# Mutating a minibinder against a Devosia DUF5666 protein

Target, a DUF5666 domain-containing protein from unclassified Devosia (possibly one domain of it): MRLIPATLALCLVSGAALAQELAPLNDLAACRLNSEMVSLTFSYEGGACEQTGNGSVDLVESGTATVTIPIVSTADVCTMQAVKVTHTGAINAVAEVSALDVQLVSPGGEVQAEGKVDIAPATPDCVPPAPKD

Starting minibinder, 64 residues: SLSKAARDFFEQYYNRYMEEFQEMSEEELEQAVRDALDYLKGANFNIDFEDALEYMRELRRENQ

Co-folded model of the target and the binder:
């Protein structure tokens, strides 16, 4: 009389553990370059044959811009090695935008990682990439 | 022609790295402009390469 109720309870709990979790965006930072441009940088753990493509602003609401960054495959066949993939680029964000909601999207169209970041003001630390190096 | 936002970016970029830009060969300047346009592509700014390059040449001439 002691085996049936405990077994059923454990089975029900197991179903909830299958929820998919998004990967983090590491070192996520944004800073204002000028009244229309924001620098966006981050890294993530990806495949050895991945890079990021051009970002786009999908929606601006209540001072937050939603930004989509696509993952682009660089080869048809690749190792299973996980590597650090880095994104650096500008996005169009008018002065009223104070935060970014960044979505990293797989080639299949699924959101793979997500992060929100406040836009730091223009400072000497917010610079375009050097013309060399 | 370049928009005001694009001109503001290239003026700030030139002024930030003026010594490097002043010493570049023409080929190095062309590459620097291509790299800057690649960085800006995510900003939804459709900037013509020849316009950007000529503007950078103008900035360099004005600072001789």
């Amino acid at each position: 009389m002691r085996l049936i109720p405990a077994t059923l309870a454990l089975c029900l709990v197991s179903g909830a553990a299958l929820a998919q979790e998004l990967a983090p965006l590491n070192d996520l930072a944004a800073c204002r370059l000028n009244s229309e441009m924001v620098s966006l940088t981050f890294s993530y753990e990806g495949g050895a044959c991945e890079q990021t493509g051009n970002g786009s602003v999908d929606l601006v609401e209540s001072g937050t811009a939603t930004v989509t960054i696509p993952i682009v495959s660089t080869a048809d066949v690749c190792t299973m090695q996980a590597v650090k993939v880095t994104h650096t680029g500008a996005i169009n964000a008018v002065a009223e935008v104070s935060a970014l909601d960044v979505q990293l999207v797989s080639p299949g169209g699924e959101v793979q990682a997500e992060g929100k970041v406040d836009i730091a003001p223009a400072t000497p630390d917010c610079v375009p990439p050097a013309p060399k190096d | 022609s370049l928009s005001k936002a694009a001109r503001d970016f290239f003026e700030q970029y030139y002024n930030r790295y003026m010594e490097e830009f002043q010493e570049m060969s023409e080929e190095e300047l062309e590459q620097a402009v291509r790299d800057a346009l690649d960085y800006l592509k995510g900003a939804n700014f459709n900037i013509d390469f020849e316009d950007a390059l000529e503007y950078m040449r103008e900035l360099r001439r004005e600072n001789q």

The target site includes strand residues R32 to N34, M37, S39 and T88 to N92, and loops carrying E36, N54, G55 and the proline-rich stretch A122 to P131. All structures and outcomes here are computed, with no affinity measurements behind them.

Every mutation is in the binder. Each mutant is built on and compared with the reference, the best design so far, beginning with the starting sequence.

## F to I at position 45

Q: What happens when this loop ring becomes a branched side chain?

A: The mutant ranks about the same, so the reference stays. F45 lies against target M37 and N92, whereas I45 only grazes M37. Binder A43 picks up contacts with both, which may compensate.

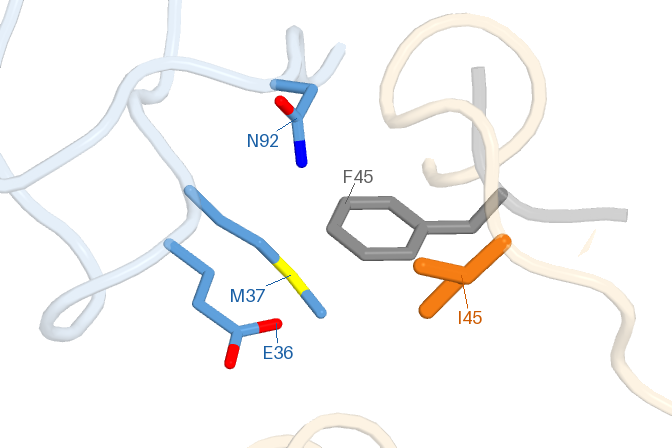
F to I at position 45 (old side chain gray, new orange), with target E36, M37 and N92 in blue. These views use one predicted model apiece and draw its polar contacts as dashes; only those that persist from model to model count as bonds in the text.

## Q to R at position 12

Q: How does arginine fare in helix 1?

A: It ranks higher, and this mutant becomes the reference. Q12 hardly reaches target L33, while R12 hydrogen-bonds to the backbone of target L33 and T123. Its length and donor-rich tip probably let it link these separate stretches of chain.

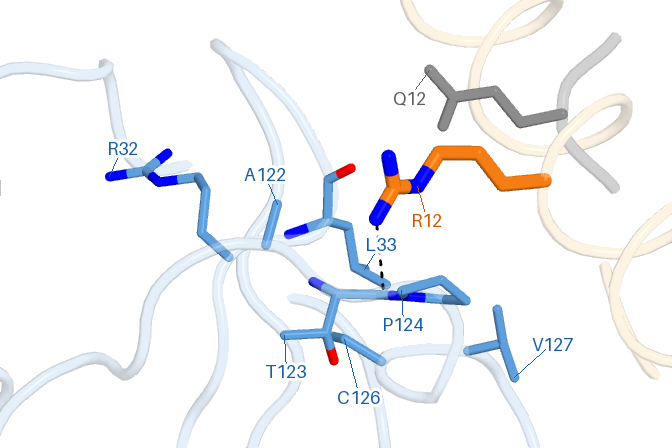
Q to R at position 12, with target L33 and T123.

## A to L at position 43

Q: What does leucine do here in helix 3?

A: It is predicted to impair binding and is dropped. L43 keeps alanine's packing on target A90 and I91 and adds N92, but loses the backbone hydrogen bond with A90. Binder Y17 and F45 also lose contacts, so leucine may disturb the wider fit.

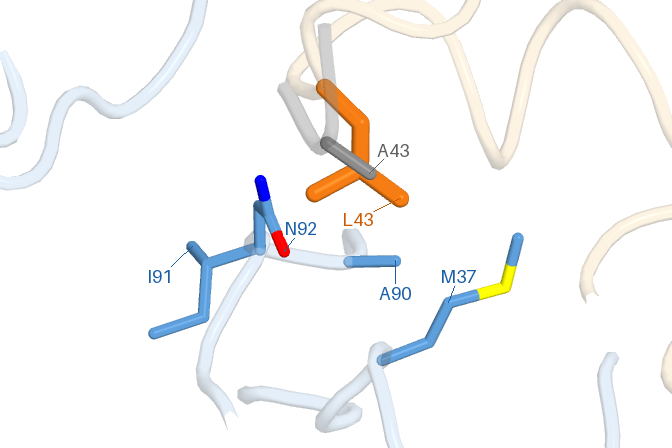
A to L at position 43, with target A90, I91 and N92.

## F to Y at position 21

Q: Does a hydroxyl on this helix 2 ring matter?

A: The mutant ranks worse and is set aside. Both rings rest on target P131, so the contacts do not explain the difference.

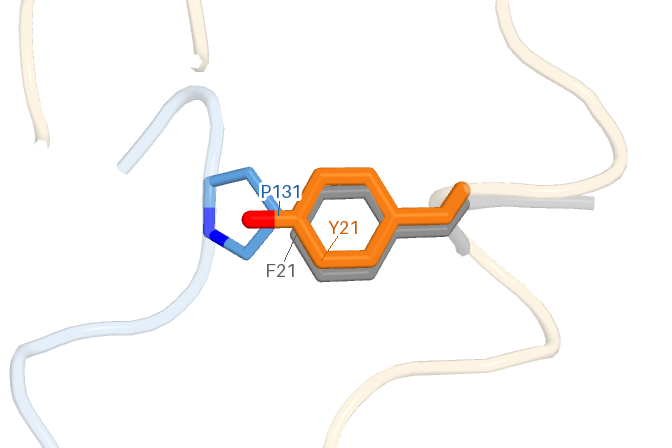
F to Y at position 21, with target P131.

## F to L at position 45

Q: How does leucine do in this loop?

A: The mutant is expected to be a weaker binder and is not kept. F45 covers target E36, M37 and N92, while L45 makes no lasting contact. Isoleucine gave up much of its packing without penalty, so the accompanying losses may matter: binder A5 leaves target N34 and E36, and binder F9 leaves target L33.

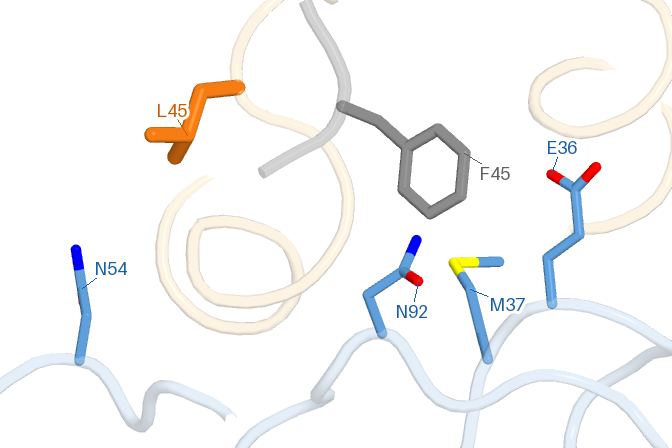
F to L at position 45, with target E36, M37 and N92.

## A to V at position 6, D to E at position 8, Y to F at position 39

Q: What comes of changing helices 1 and 3 together?

A: The mutant ranks better, and all three mutations enter the reference. V6 and E8 remain at the fringe, near target M37 and N34 respectively. F39 trades tyrosine's hydrogen bond to target S39 for packing on L33 and S39, while still covering T88 to A90 and P128. No single mutation can be credited.

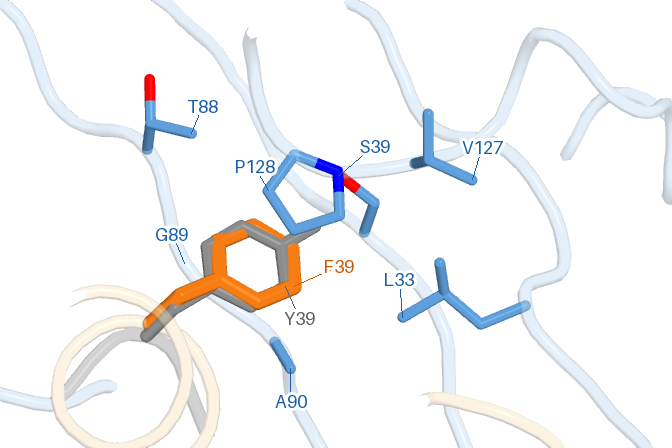
Y to F at position 39, with target L33, S39, T88 to A90 and P128.

## E to L at position 8

Q: What if this helix 1 acid turns hydrophobic?

A: The ranking holds level, and E8 stays. Either side chain merely brushes target N34, which probably leaves leucine little to pack against.

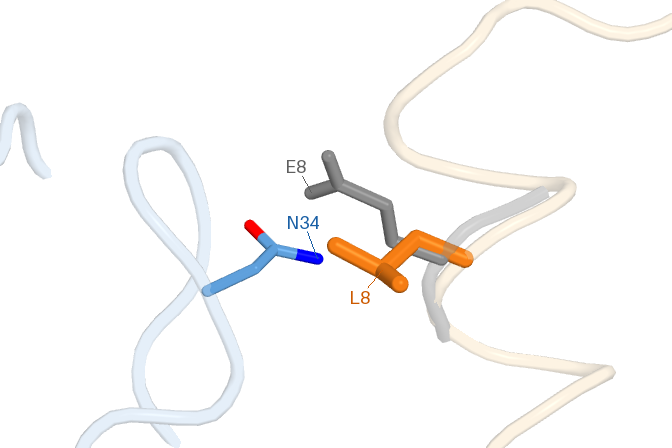
E to L at position 8, with target N34.

## E to T at position 8, A to Y at position 32

Q: How does this pair, in helices 1 and 3, fare?

A: It ranks far lower and is discarded. T8 stays as marginal to target N34 as glutamate was, while Y32 presses on target P131, which alanine only skims. Crowding by the ring is plausible, but neither mutation is isolated.

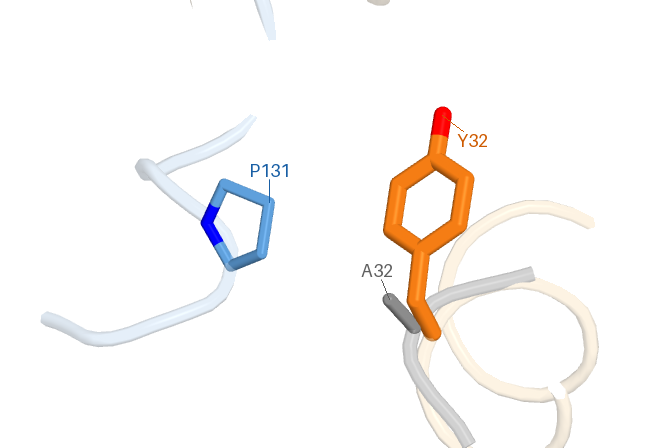
A to Y at position 32, with target P131.

## F to Q at position 21, F to S at position 39, K to R at position 41

Q: What follows from replacing two rings and a lysine in helices 2 and 3?

A: The mutant ranks about level, leaving the reference in place. The binder shifts on the target: Q21 lets go of target P131, and binder S39 touches only target P129 instead of the broad patch under phenylalanine. R41 hydrogen-bonds to target T52 and, backbone to backbone, G55, where lysine barely met N54. These bonds may offset the lost packing.

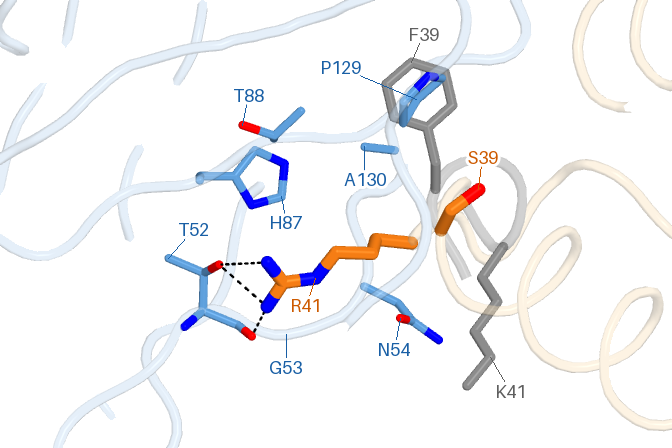
F to S at position 39 and K to R at position 41, with target T52, N54, T88 and P129.

## F to Y at position 9, R to Y at position 16, F to Y at position 39

Q: What do three tyrosines in helices 1 and 3 do?

A: They leave the ranking essentially unchanged and are not adopted. Y9 adds target M37 to its packing on L33 and P128. Y16 stays on target V127 but loses arginine's salt bridge to D125, and Y39 regains its hydrogen bond to target S39. Gains and losses may cancel.

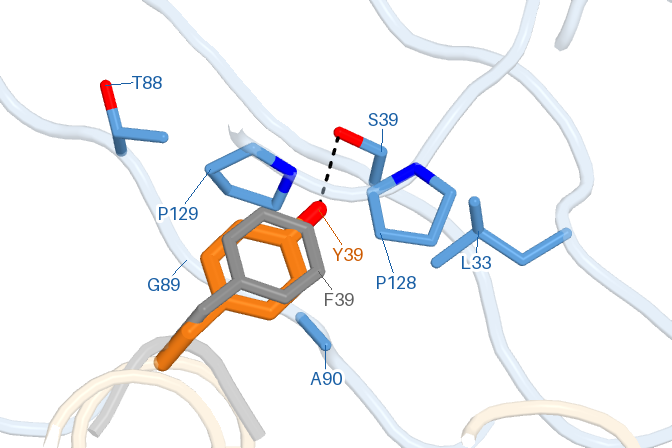
F to Y at position 39, with target L33, S39, T88 to A90 and P129.

## F to Y at position 39

Q: What does this helix 3 reversal do alone?

A: It makes no clear difference to the ranking, so F39 remains. Both rings cover target T88 to A90 and P128, with tyrosine exchanging L33 packing for a hydrogen bond to target S39. The hydroxyl seems optional, so the earlier gain probably involved V6, E8 or the combination.

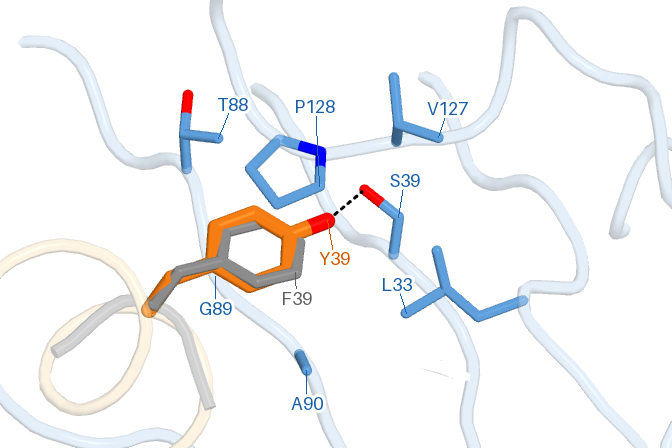
F to Y at position 39, with target L33, S39, T88 to A90 and P128.

## R to S at position 12, F to L at position 39

Q: How do smaller side chains fare in helices 1 and 3?

A: The mutant ranks far worse and is dropped. S12 loses arginine's bonds to the backbone of target L33 and T123. L39 keeps target P128 and the backbone bond with A90 but gives up the ring's other packing. Either loss could contribute.

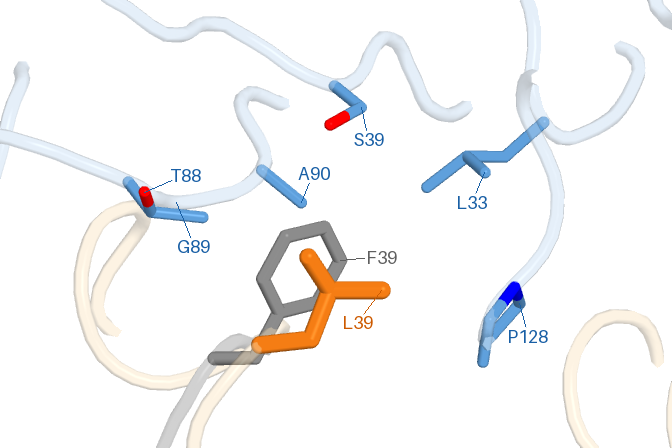
F to L at position 39, with target L33, S39, T88 to A90 and P128.

## A to Q at position 5, F to Y at position 9, F to K at position 39

Q: What is the effect of added polarity in helices 1 and 3?

A: This mutant is expected to be a much weaker binder, and the reference stands. Q5 gains a hydrogen bond to target E36, and both Q5 and Y9 reach target M37. K39, however, abandons the ring's patch and its backbone bond with target A90, touching only P129. Lysine is the likeliest cause, though it is not isolated here.

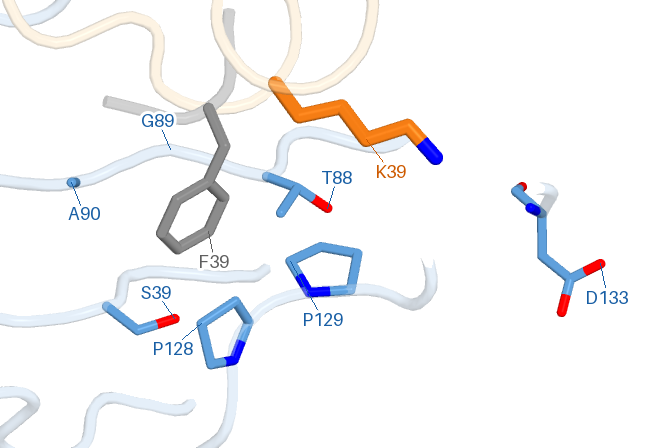
F to K at position 39, with target T88 to A90, P128 and P129.

## A to Y at position 43, F to A at position 45

Q: What if a ring is added to helix 3 and removed from the following loop?

A: The pair is predicted to improve binding, and both mutations join the reference. Y43 gives up alanine's packing on target A90 and I91, instead lying against E36, M37 and N92 and hydrogen-bonding to E36. A45 withdraws from target E36 and M37 and just grazes N54. Tyrosine seems to take over the old ring's job with a polar bond added, but the credit belongs to the pair.

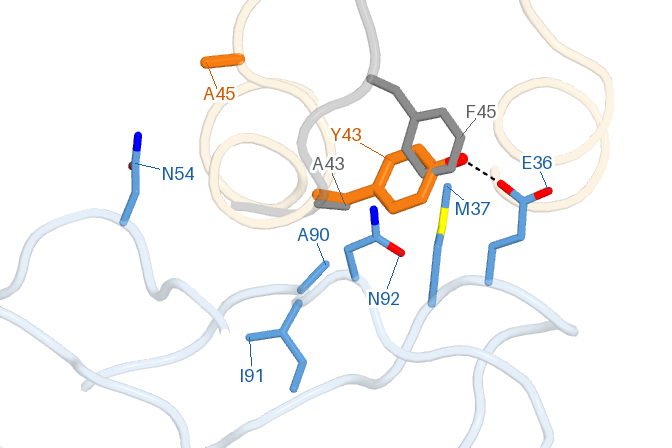
A to Y at position 43 and F to A at position 45, with target E36, M37, N54 and N92.

## Y to F at position 17, A to Q at position 45

Q: How do these two loop mutations fare?

A: The mutant ranks much like the reference, which is retained. F17 loses the hydrogen bond to target A130's backbone but still packs on V127 and P129 to P131, suggesting that the ring matters more than its hydroxyl. Q45, like alanine, scarcely meets target N54.

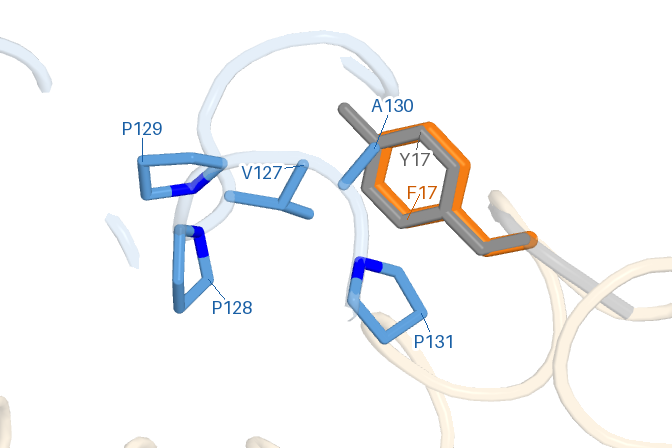
Y to F at position 17, with target V127 to P131.

## A to V at position 32, K to E at position 41, G to T at position 42

Q: What do these three helix 3 mutations do?

A: Together they rank lower and are not carried forward. Faint contacts become firmer: V32 packs on target P131, E41 hydrogen-bonds to target N54, and T42 bonds to target G55's backbone and packs on I91. The added contacts do not explain the decline, though extra bulk at positions 32 and 42 might strain the fit.

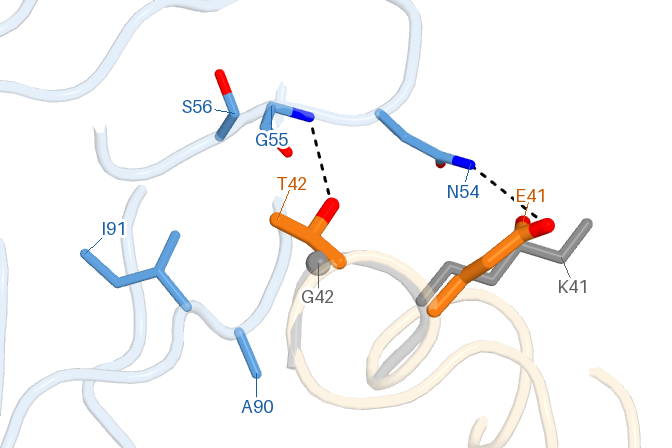
G to T at position 42 and K to E at position 41, with target N54, G55 and I91.

## F to K at position 39

Q: What does lysine do by itself in helix 3?

A: It is predicted to impair binding, so F39 stays. K39 keeps the backbone bond with target A90 but packs only on T88. A flexible, charged chain probably suits this largely nonpolar patch less well than a flat ring.

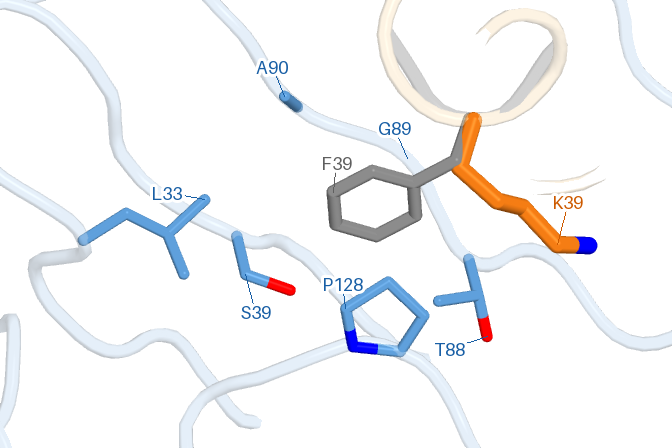
F to K at position 39, with target L33, S39, T88 to A90 and P128.

## F to V at position 39

Q: How does a small hydrophobic side chain compare here?

A: The mutant ranks worse and is set aside. V39 retains target T88, G89, P128 and the backbone bond with A90, but no longer packs on L33, S39 or A90. In this pose, hydrophobicity apparently needs a ring's breadth as well.

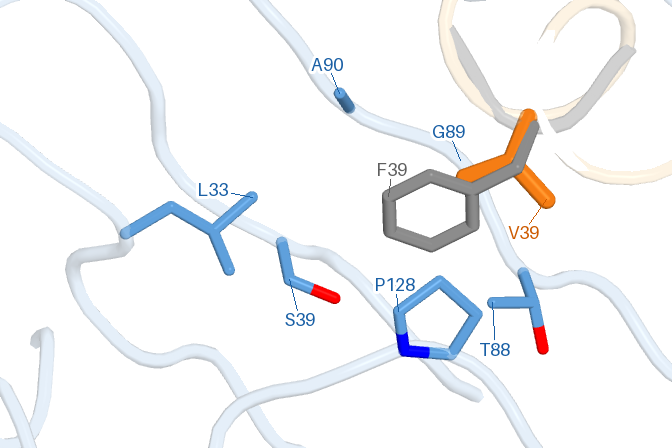
F to V at position 39, with target L33, S39, T88 to A90 and P128.

## A to G at position 45

Q: Does this loop methyl group matter?

A: The ranking barely moves, and A45 is kept. Glycine loses only a glancing contact with target N54. With Y43 present, this position appears to contribute little.

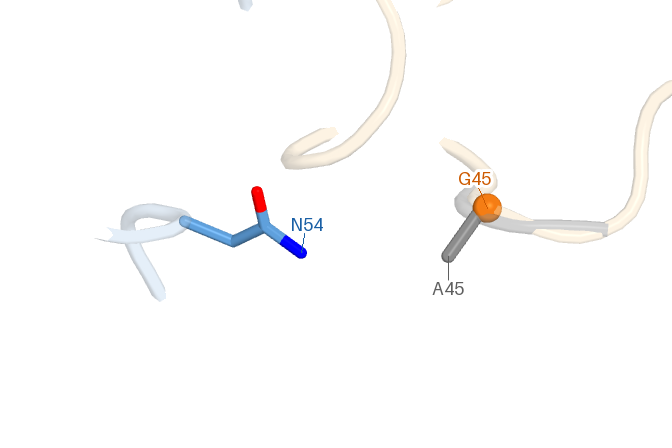
A to G at position 45, with target N54.

## The final design

The best design is the mutant that introduced Y43 and A45, and it also carries V6, E8, R12 and F39. It ranks far better than the start, with a confidently predicted interface.

Final sequence: SLSKAVREFFERYYNRYMEEFQEMSEEELEQAVRDALDFLKGYNANIDFEDALEYMRELRRENQ

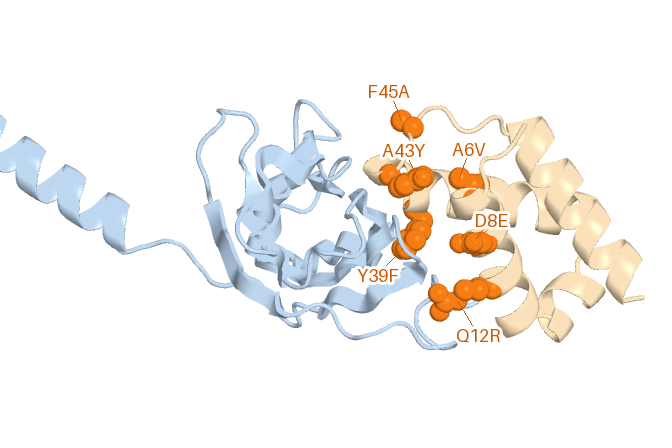
The final complex, with the target pale blue, the binder pale orange and side chains that differ from the start as orange spheres.

## What this target wants

The predictions favor arginine at binder position 12, reaching the backbone of target L33 and T123. At position 39 they favor an aromatic ring, F or Y, over target T88 to A90 and P128. They also favor Y43 against target E36, M37 and N92, paired with alanine at position 45, where glycine does about as well.

Binder F9, Y13, Y17, F21 and M24 supply aromatic and hydrophobic packing along the target's proline-rich loop, where R16 forms a salt bridge with target D125. Binder A5 meets target N34 and E36, and binder L40 covers target M37. Most of these roles rest on modelled contacts rather than isolated mutations.

The predictions disfavor lysine or valine at position 39, tyrosine at 21 and, with F45 present, leucine at 43. Leucine also ranks below phenylalanine at 45. Serine at 39 holds level only alongside other mutations in a shifted pose. Larger residues at 32 and 42 are suspect, although they appear only in combinations, where added contacts come with lower rankings.